Sequence variants of an antibody Fv against the chaperone NapD

Target, NapD from Pseudovibrio: MRNATAVEREEPAGVWHISSVLIQAIPEKREQVCAAIEQMPSAEIADVPDTEKIIVTLETTSERDIANALTEIQKMDHVITASLIFHQTDTTDLNSIVISDQGDIQPEGTCS

Starting Fv, numbered sequentially along each chain: VH: QVQLQESGAGLVKPSETLSLTCGVAGGLKSYYFYSWIRQPPGKGLEWIGEIAASGIANYNPSLKSRVTISVDTSKSQFSLKLSSVTAADTAVYYCARDSDEAFTFNFFAYWGQGTLVTVSS VL: DIQMTQSPSILSASVGDRVTITCRASQSILFLLAWYQQKPGKAPTLVIYDASNLQSGVPSRFSGTESGTEFTLTISSLQPDDFATYYCQQYFNTPLTFGQGTKLEIK

Co-folded model of the target and the binder:
Amino acid sequence: MRNATAVEREEPAGVWHISSVLIQAIPEKREQVCAAIEQMPSAEIADVPDTEKIIVTLETTSERDIANALTEIQKMDHVITASLIFHQTDTTDLNSIVISDQGDIQPEGTCS
Amino acid sequence: QVQLQESGAGLVKPSETLSLTCGVAGGLKSYYFYSWIRQPPGKGLEWIGEIAASGIANYNPSLKSRVTISVDTSKSQFSLKLSSVTAADTAVYYCARDSDEAFTFNFFAYWGQGTLVTVSS
Amino acid sequence: DIQMTQSPSILSASVGDRVTITCRASQSILFLLAWYQQKPGKAPTLVIYDASNLQSGVPSRFSGTESGTEFTLTISSLQPDDFATYYCQQYFNTPLTFGQGTKLEIK
Repeated sequence: MRNATAVEREEPAGVWHISSVLIQAIPEKREQVCAAIEQMPSAEIADVPDTEKIIVTLETTSERDIANALTEIQKMDHVITASLIFHQTDTTDLNSIVISDQGDIQPEGTCS
Repeated sequence: QVQLQESGAGLVKPSETLSLTCGVAGGLKSYYFYSWIRQPPGKGLEWIGEIAASGIANYNPSLKSRVTISVDTSKSQFSLKLSSVTAADTAVYYCARDSDEAFTFNFFAYWGQGTLVTVSS
Repeated sequence: DIQMTQSPSILSASVGDRVTITCRASQSILFLLAWYQQKPGKAPTLVIYDASNLQSGVPSRFSGTESGTEFTLTISSLQPDDFATYYCQQYFNTPLTFGQGTKLEIK
């Protein structure tokens, strides 16, 4: 088990980090990538705009959690790249923020 | 204590394959990535790629067509093969492991001593 | 690929000096930056991780700070053991990339 006592950056209580990750995955394996993402507690699939891209929303309570989630995605099998494309720190409810890159809001199940 | 040690031939002919092994005292652990990093004489550091004990590997795109990293958990080893070498591949080659000090991967507290590989006819 | 640009390339200083070395990322990398010290003929050794956290066993005269995409390593009072080459490294995204290095030399 990795050391849980590492010094962490301080985060104000009650602050949410709302982030969006653009993933490029091998098209033939995209469903496997989506399934792996759905096992992550802080992640939701927000959009699947084409055959090789997945947009994931992260709702976390620290920058550390964003870094951990991004690293986990970047190291998934069949993931070519994963990049943070939006980040906001706020008390704003994630349900009130819509990723406008697509114009459409799709159910999570569109990929799984 | 985690200790890493590189081994392999120090001289490789052009167009042939460079082959190195890193022994990991204490064994390969499932929640770490293990990396190969090289440094040409008098120059900076270049990350070659990484592998987990599961066999999942990620490579520097600049080398991906020529590089294979593999793992043998029963021997507590991981290895590097770099094909079609030229003089530009002459470097000190290090193996390294992720640090215990944070929750994220890919910064290195544990390094092997390094081994010079010279590509020469 | 994320480019890491270090400055200066060579820094001449005397024992007791306060020195700073800068590393700039070509894009946001959050706090995901490490600093390494390397002496001739030796492997790099970790000094700072997560931009500002001191690695175990590293003297407290070393510190790291960040502002946006700019990261700074500071040695508050230079000791003879500190003359070495220093590298920054980002671990935000693959490929992992290092700065070109800063050689800290005795004046």

All structures and binding outcomes described here are computed predictions, not measurements.

Step 1. The change is heavy-chain A52R in CDR-H2, where the alanine makes no stable contact with the target. The variant is predicted to bind better than the starting Fv and becomes the parent sequence, on which further changes are made. In a shifted pose, the arginine hydrogen-bonds to the backbone of target Q74, K75 and M76 and lies against K75. Its reach to this helix end probably outweighs the contacts lost, which include the salt bridge from heavy-chain E50 to target K75.

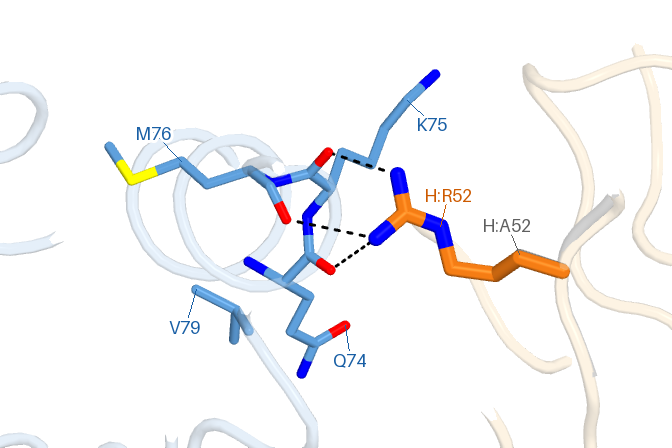
Heavy-chain A52R (old side chain gray, new orange) with target Q74, K75, M76 and V79 (blue), the old binder superposed on the new pose. In every panel, a dashed line is a polar contact in that particular model; the text counts only contacts that most of the models share.

Step 2. Heavy-chain A57Y in CDR-H2 is combined with heavy-chain E101L and A102W in CDR-H3. Of the old residues, A57 grazes target I80, E101 has no lasting contact, and A102 forms a backbone hydrogen bond with target R2. The computed result is a loss of binding, and the parent sequence is kept. No reliable pose emerges, so the loss cannot be traced to any one change.

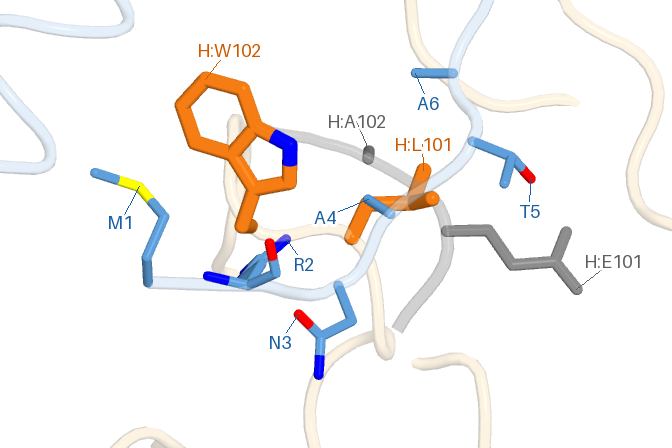
Heavy-chain A102W and E101L, superposed on the earlier pose, with target M1 through A6.

Step 3. Heavy-chain Y31H (CDR-H1) and R52N accompany light-chain Y49I (framework). Heavy-chain Y31 meets target K75 through packing and a backbone hydrogen bond, R52 holds the helix end, and light-chain Y49 has no steady partner. The variant is flagged as probably far looser than the parent sequence and is dropped. Its pose is uncertain. Asparagine may be too short to replace the arginine's bonds, but that change is not isolated.

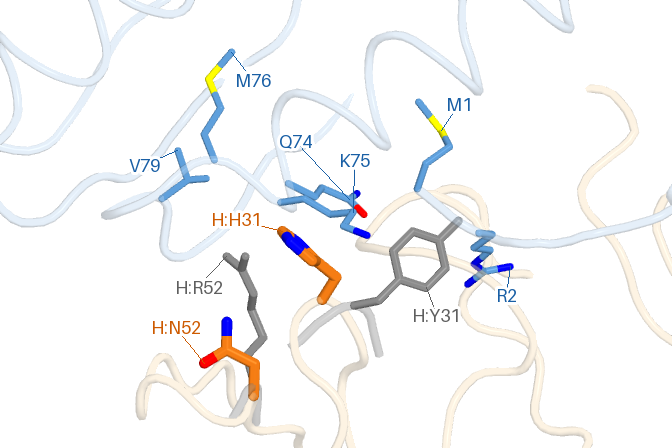
Heavy-chain R52N and Y31H, superposed on the earlier pose, with target residues including Q74, K75 and M76.

Step 4. Heavy-chain Y31G, F103P and T104S replace the tyrosine on target K75 and two CDR-H3 residues that only skim the target, both near its T71. With these changes, the Fv is predicted to hold the target more firmly, and all three enter the parent sequence. The pose shifts: the proline rests on target N68 and makes a backbone hydrogen bond with target T71, while the glycine and serine make only light contact. Proline may steady the loop against the helix, though its own share is unknown.

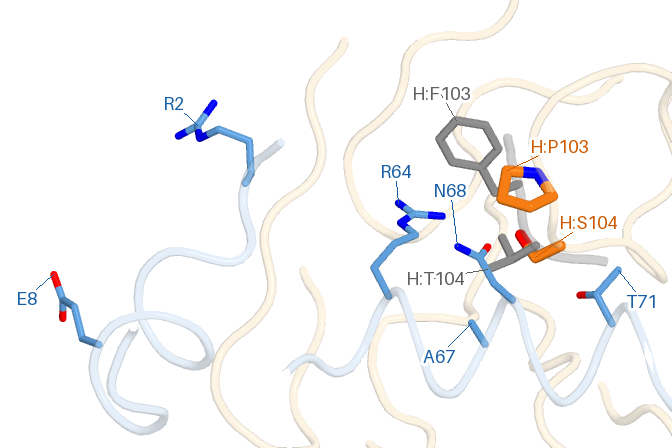
Heavy-chain F103P and T104S with target residues including R64, A67, N68 and T71.

Step 5. The changes are heavy-chain R52K, A57Y and F105Y. The arginine now bonds to the backbone of target K75, M76 and V79, the alanine grazes target I80, and the CDR-H3 phenylalanine covers target T71, Q74 and K75. Predicted affinity decreases sharply, and the parent sequence stands. The complex cannot be modelled with confidence. Lysine may fail to span several backbone carbonyls as arginine can, but either tyrosine could also be responsible.

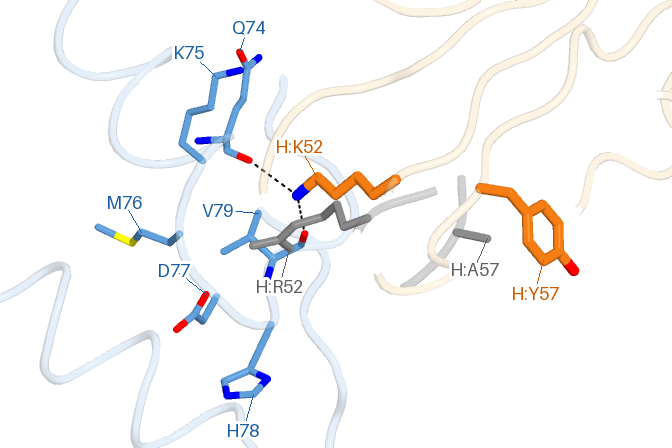
Heavy-chain R52K and A57Y with target Q74 through V79.

Step 6. Heavy-chain A57Y and N106H (CDR-H3) are joined by light-chain F92W (CDR-L3). The alanine and asparagine brush target I80 and Q74, respectively, and the phenylalanine sits against target L84. The variant is predicted to bind far worse and is not retained. Three larger side chains may crowd the interface, but no dependable pose is available to check this.

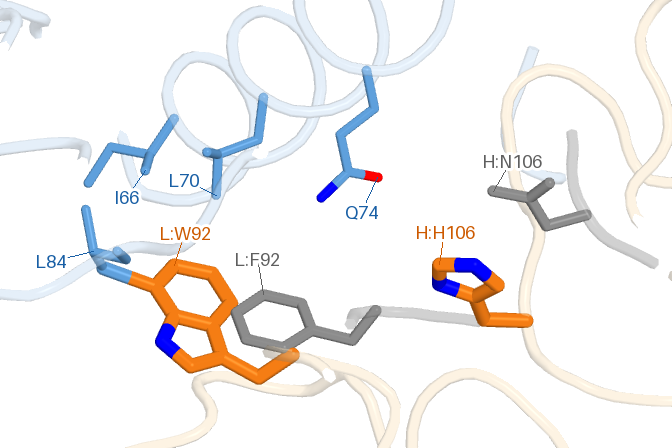
Light-chain F92W and heavy-chain N106H with target I66, L70, Q74 and L84.

Step 7. Light-chain A51S alters a CDR-L2 residue with no persistent target contact. Computed binding is at parity with the parent sequence, which is kept. The serine also stays clear of the target, which probably explains why its hydroxyl matters little.

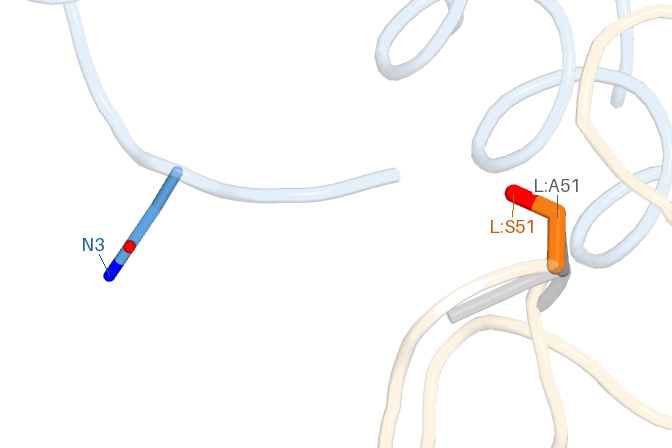
Light-chain A51S with target N3.

Step 8. Light-chain L30W replaces a CDR-L1 leucine that lies against target E63 and I66. The prediction flags it as much looser than the parent sequence, so leucine stays. Tryptophan keeps both contacts and adds target A67, L84 and H87, but the pose moves. Heavy-chain P103 loses its hydrogen bond to target T71, heavy-chain F105 leaves target K75, and light-chain F31 leaves target A67. The large ring appears to gain local packing at the expense of the wider fit.

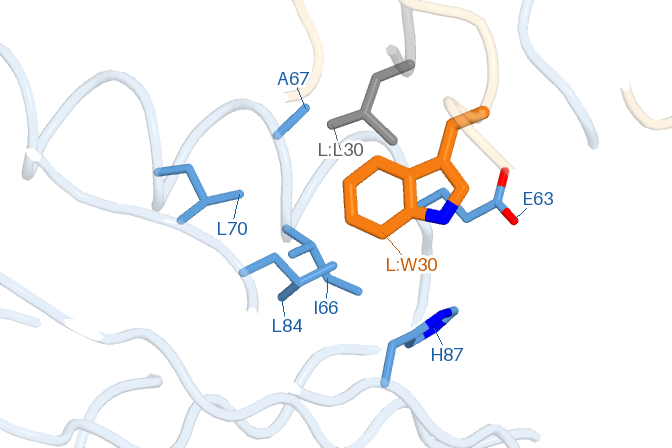
Light-chain L30W with target E63, I66, A67, L70, L84 and H87.

Step 9. Heavy-chain F33Y adds a hydroxyl to a CDR-H1 ring in light contact with target Q74 and K75. With it, the Fv is expected to hold the target less firmly, and the change is dropped. The tyrosine gains a hydrogen bond to the backbone of target Q74, so the contacts do not explain the loss. Stripping water from the hydroxyl may cost more than the bond returns.

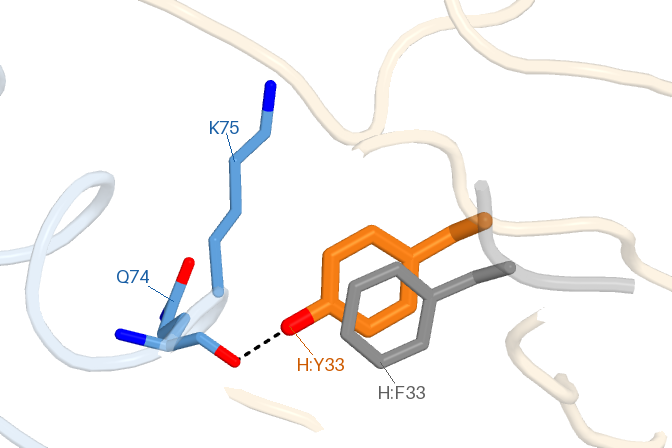
Heavy-chain F33Y with target Q74 and K75.

Step 10. Heavy-chain S104T restores the starting residue where serine skims target R64 and T71. Predicted affinity is about maintained, and the parent sequence keeps serine. Threonine is similarly peripheral, adding only a faint touch on target A67. The gain in step 4 therefore probably owes more to heavy-chain Y31G, F103P or both.

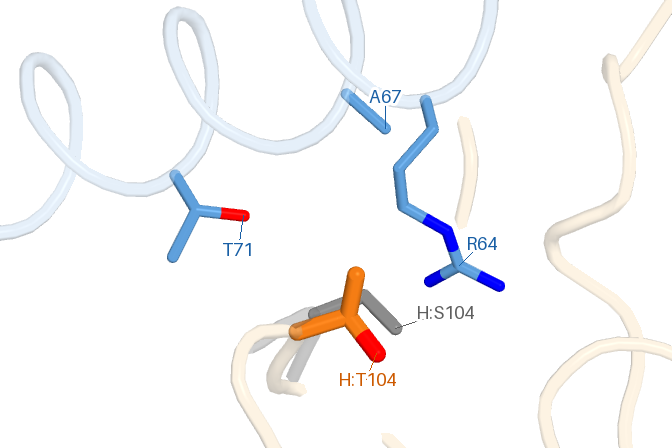
Heavy-chain S104T with target R64, A67 and T71.

Step 11. Heavy-chain F105Y is combined with light-chain L32V (CDR-L1) and A51Q. The phenylalanine covers target T71, Q74 and K75, the leucine meets target A67, and the alanine has no steady contact. The variant is predicted to bind worse and is set aside. In a shifted pose, the tyrosine keeps target T71 and hydrogen-bonds to N68 but gives up Q74 and K75, while neither light-chain replacement engages the target. Lost packing along the helix is a plausible cause.

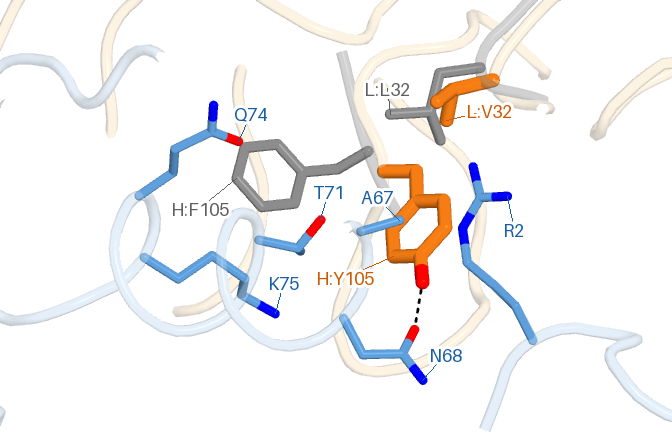
Heavy-chain F105Y and light-chain L32V with target residues including A67, N68, T71, Q74 and K75.

Step 12. Light-chain L32V is made alone, shortening the side chain that meets target A67. Modelled binding shows a loss relative to the parent sequence, which stands. Valine has no stable target contact, suggesting that it is too short to reach the helix and that nothing here compensates.

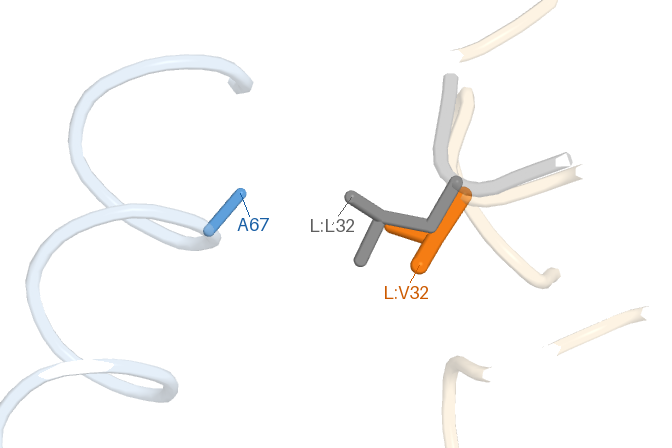
Light-chain L32V with target A67.

Step 13. Light-chain F92V puts a small branched side chain in place of the ring against target L84. The prediction flags it as far tighter, and it becomes the parent sequence. Valine retains the contact, and light-chain L30 now also reaches target L84 and H87. Removing bulk probably lets the light chain settle closer, a reading compatible with the tryptophan-containing variant of step 6.

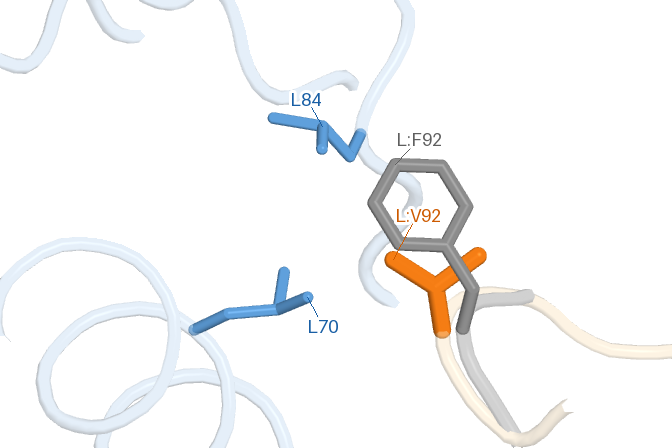
Light-chain F92V with target L70 and L84.

Step 14. The changes are light-chain F31Q and L32Q in CDR-L1 and T94H in CDR-L3. The phenylalanine lies across target E63, R64 and A67, the leucine meets target A67, and the threonine grazes target T81. With these changes, the modelled Fv holds the target less firmly, and none is kept. Light-chain Q31 hydrogen-bonds to target E63 and R64, light-chain Q32 still meets target A67, and the histidine bonds to target T81. Heavy-chain N58 trades packing against target T81 for a bond to the I80 backbone. The new polar contacts may not repay the lost aromatic packing, although the changes are not separated.

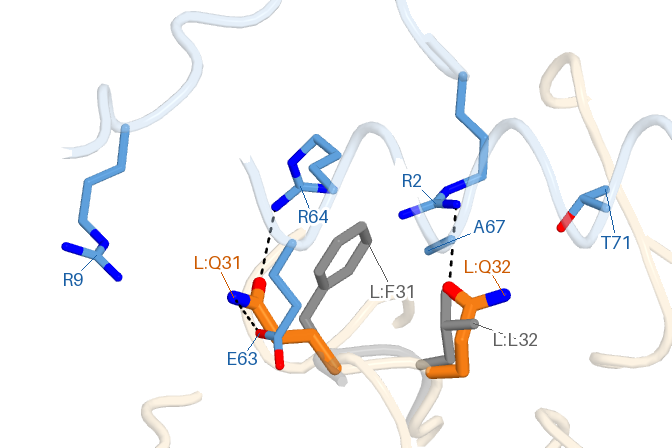
Light-chain F31Q and L32Q with target residues including E63, R64 and A67.

Step 15. Heavy-chain S104A and F105L accompany light-chain L32T. The serine skims target T71, the phenylalanine rests on target T71 and Q74, and the leucine meets target A67. Predicted affinity is roughly maintained, and the parent sequence is unchanged. The alanine remains peripheral, the threonine loses target A67, and the new leucine adds target L70 to T71 and Q74. Given step 12, a gain on the heavy chain may offset a loss on the light chain.

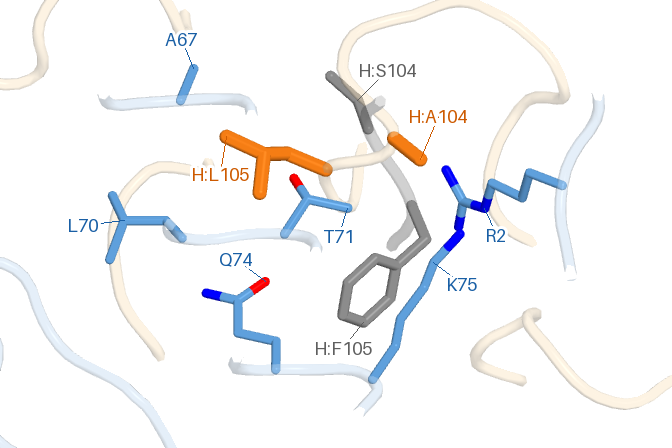
Heavy-chain F105L and S104A with target residues including L70, T71, Q74 and K75.

The best design overall is that of step 13, carrying heavy-chain Y31G, A52R, F103P and T104S and light-chain F92V. It has a confidently modelled interface and is predicted to bind far better than the starting Fv.

Final sequence: VH: QVQLQESGAGLVKPSETLSLTCGVAGGLKSGYFYSWIRQPPGKGLEWIGEIRASGIANYNPSLKSRVTISVDTSKSQFSLKLSSVTAADTAVYYCARDSDEAPSFNFFAYWGQGTLVTVSS VL: DIQMTQSPSILSASVGDRVTITCRASQSILFLLAWYQQKPGKAPTLVIYDASNLQSGVPSRFSGTESGTEFTLTISSLQPDDFATYYCQQYVNTPLTFGQGTKLEIK

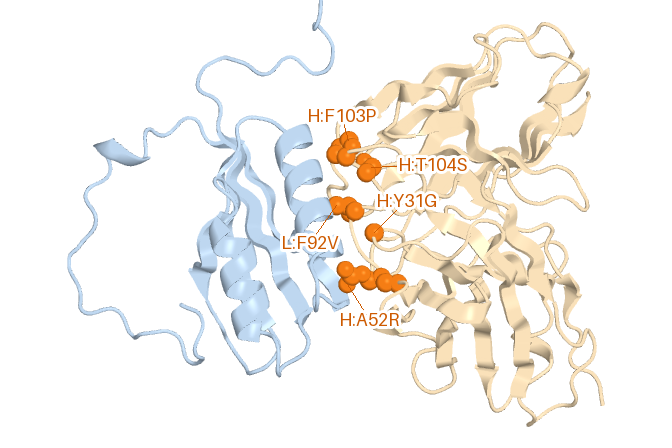
The final complex, with the target pale blue, the Fv pale orange and side chains that differ from the start as orange spheres.

The predictions favor a binder that covers the target helix from E63 to K75 and the strand around L84. The clearest preferences are arginine at heavy-chain 52, bonding to the backbone at the helix end, and a small hydrophobic residue at light-chain 92, against target L84. Along the helix, they favor nonpolar packing from light-chain L30, F31 and L32 and heavy-chain F33, P103 and F105, with leucine tolerated at 105 in one combination. Light-chain D50 adds a salt bridge to target R64, while heavy-chain I56 and N58 and light-chain N93 line the strand, though these positions are not varied.

The predictions disfavor tryptophan at light-chain 30, valine at light-chain 32 and tyrosine at heavy-chain 33. Replacing heavy-chain R52, or placing tyrosine at heavy-chain 57 or 105, also fares poorly, but is seen only in combinations. Added bulk or extra hydrogen bonds are best avoided where they displace existing packing.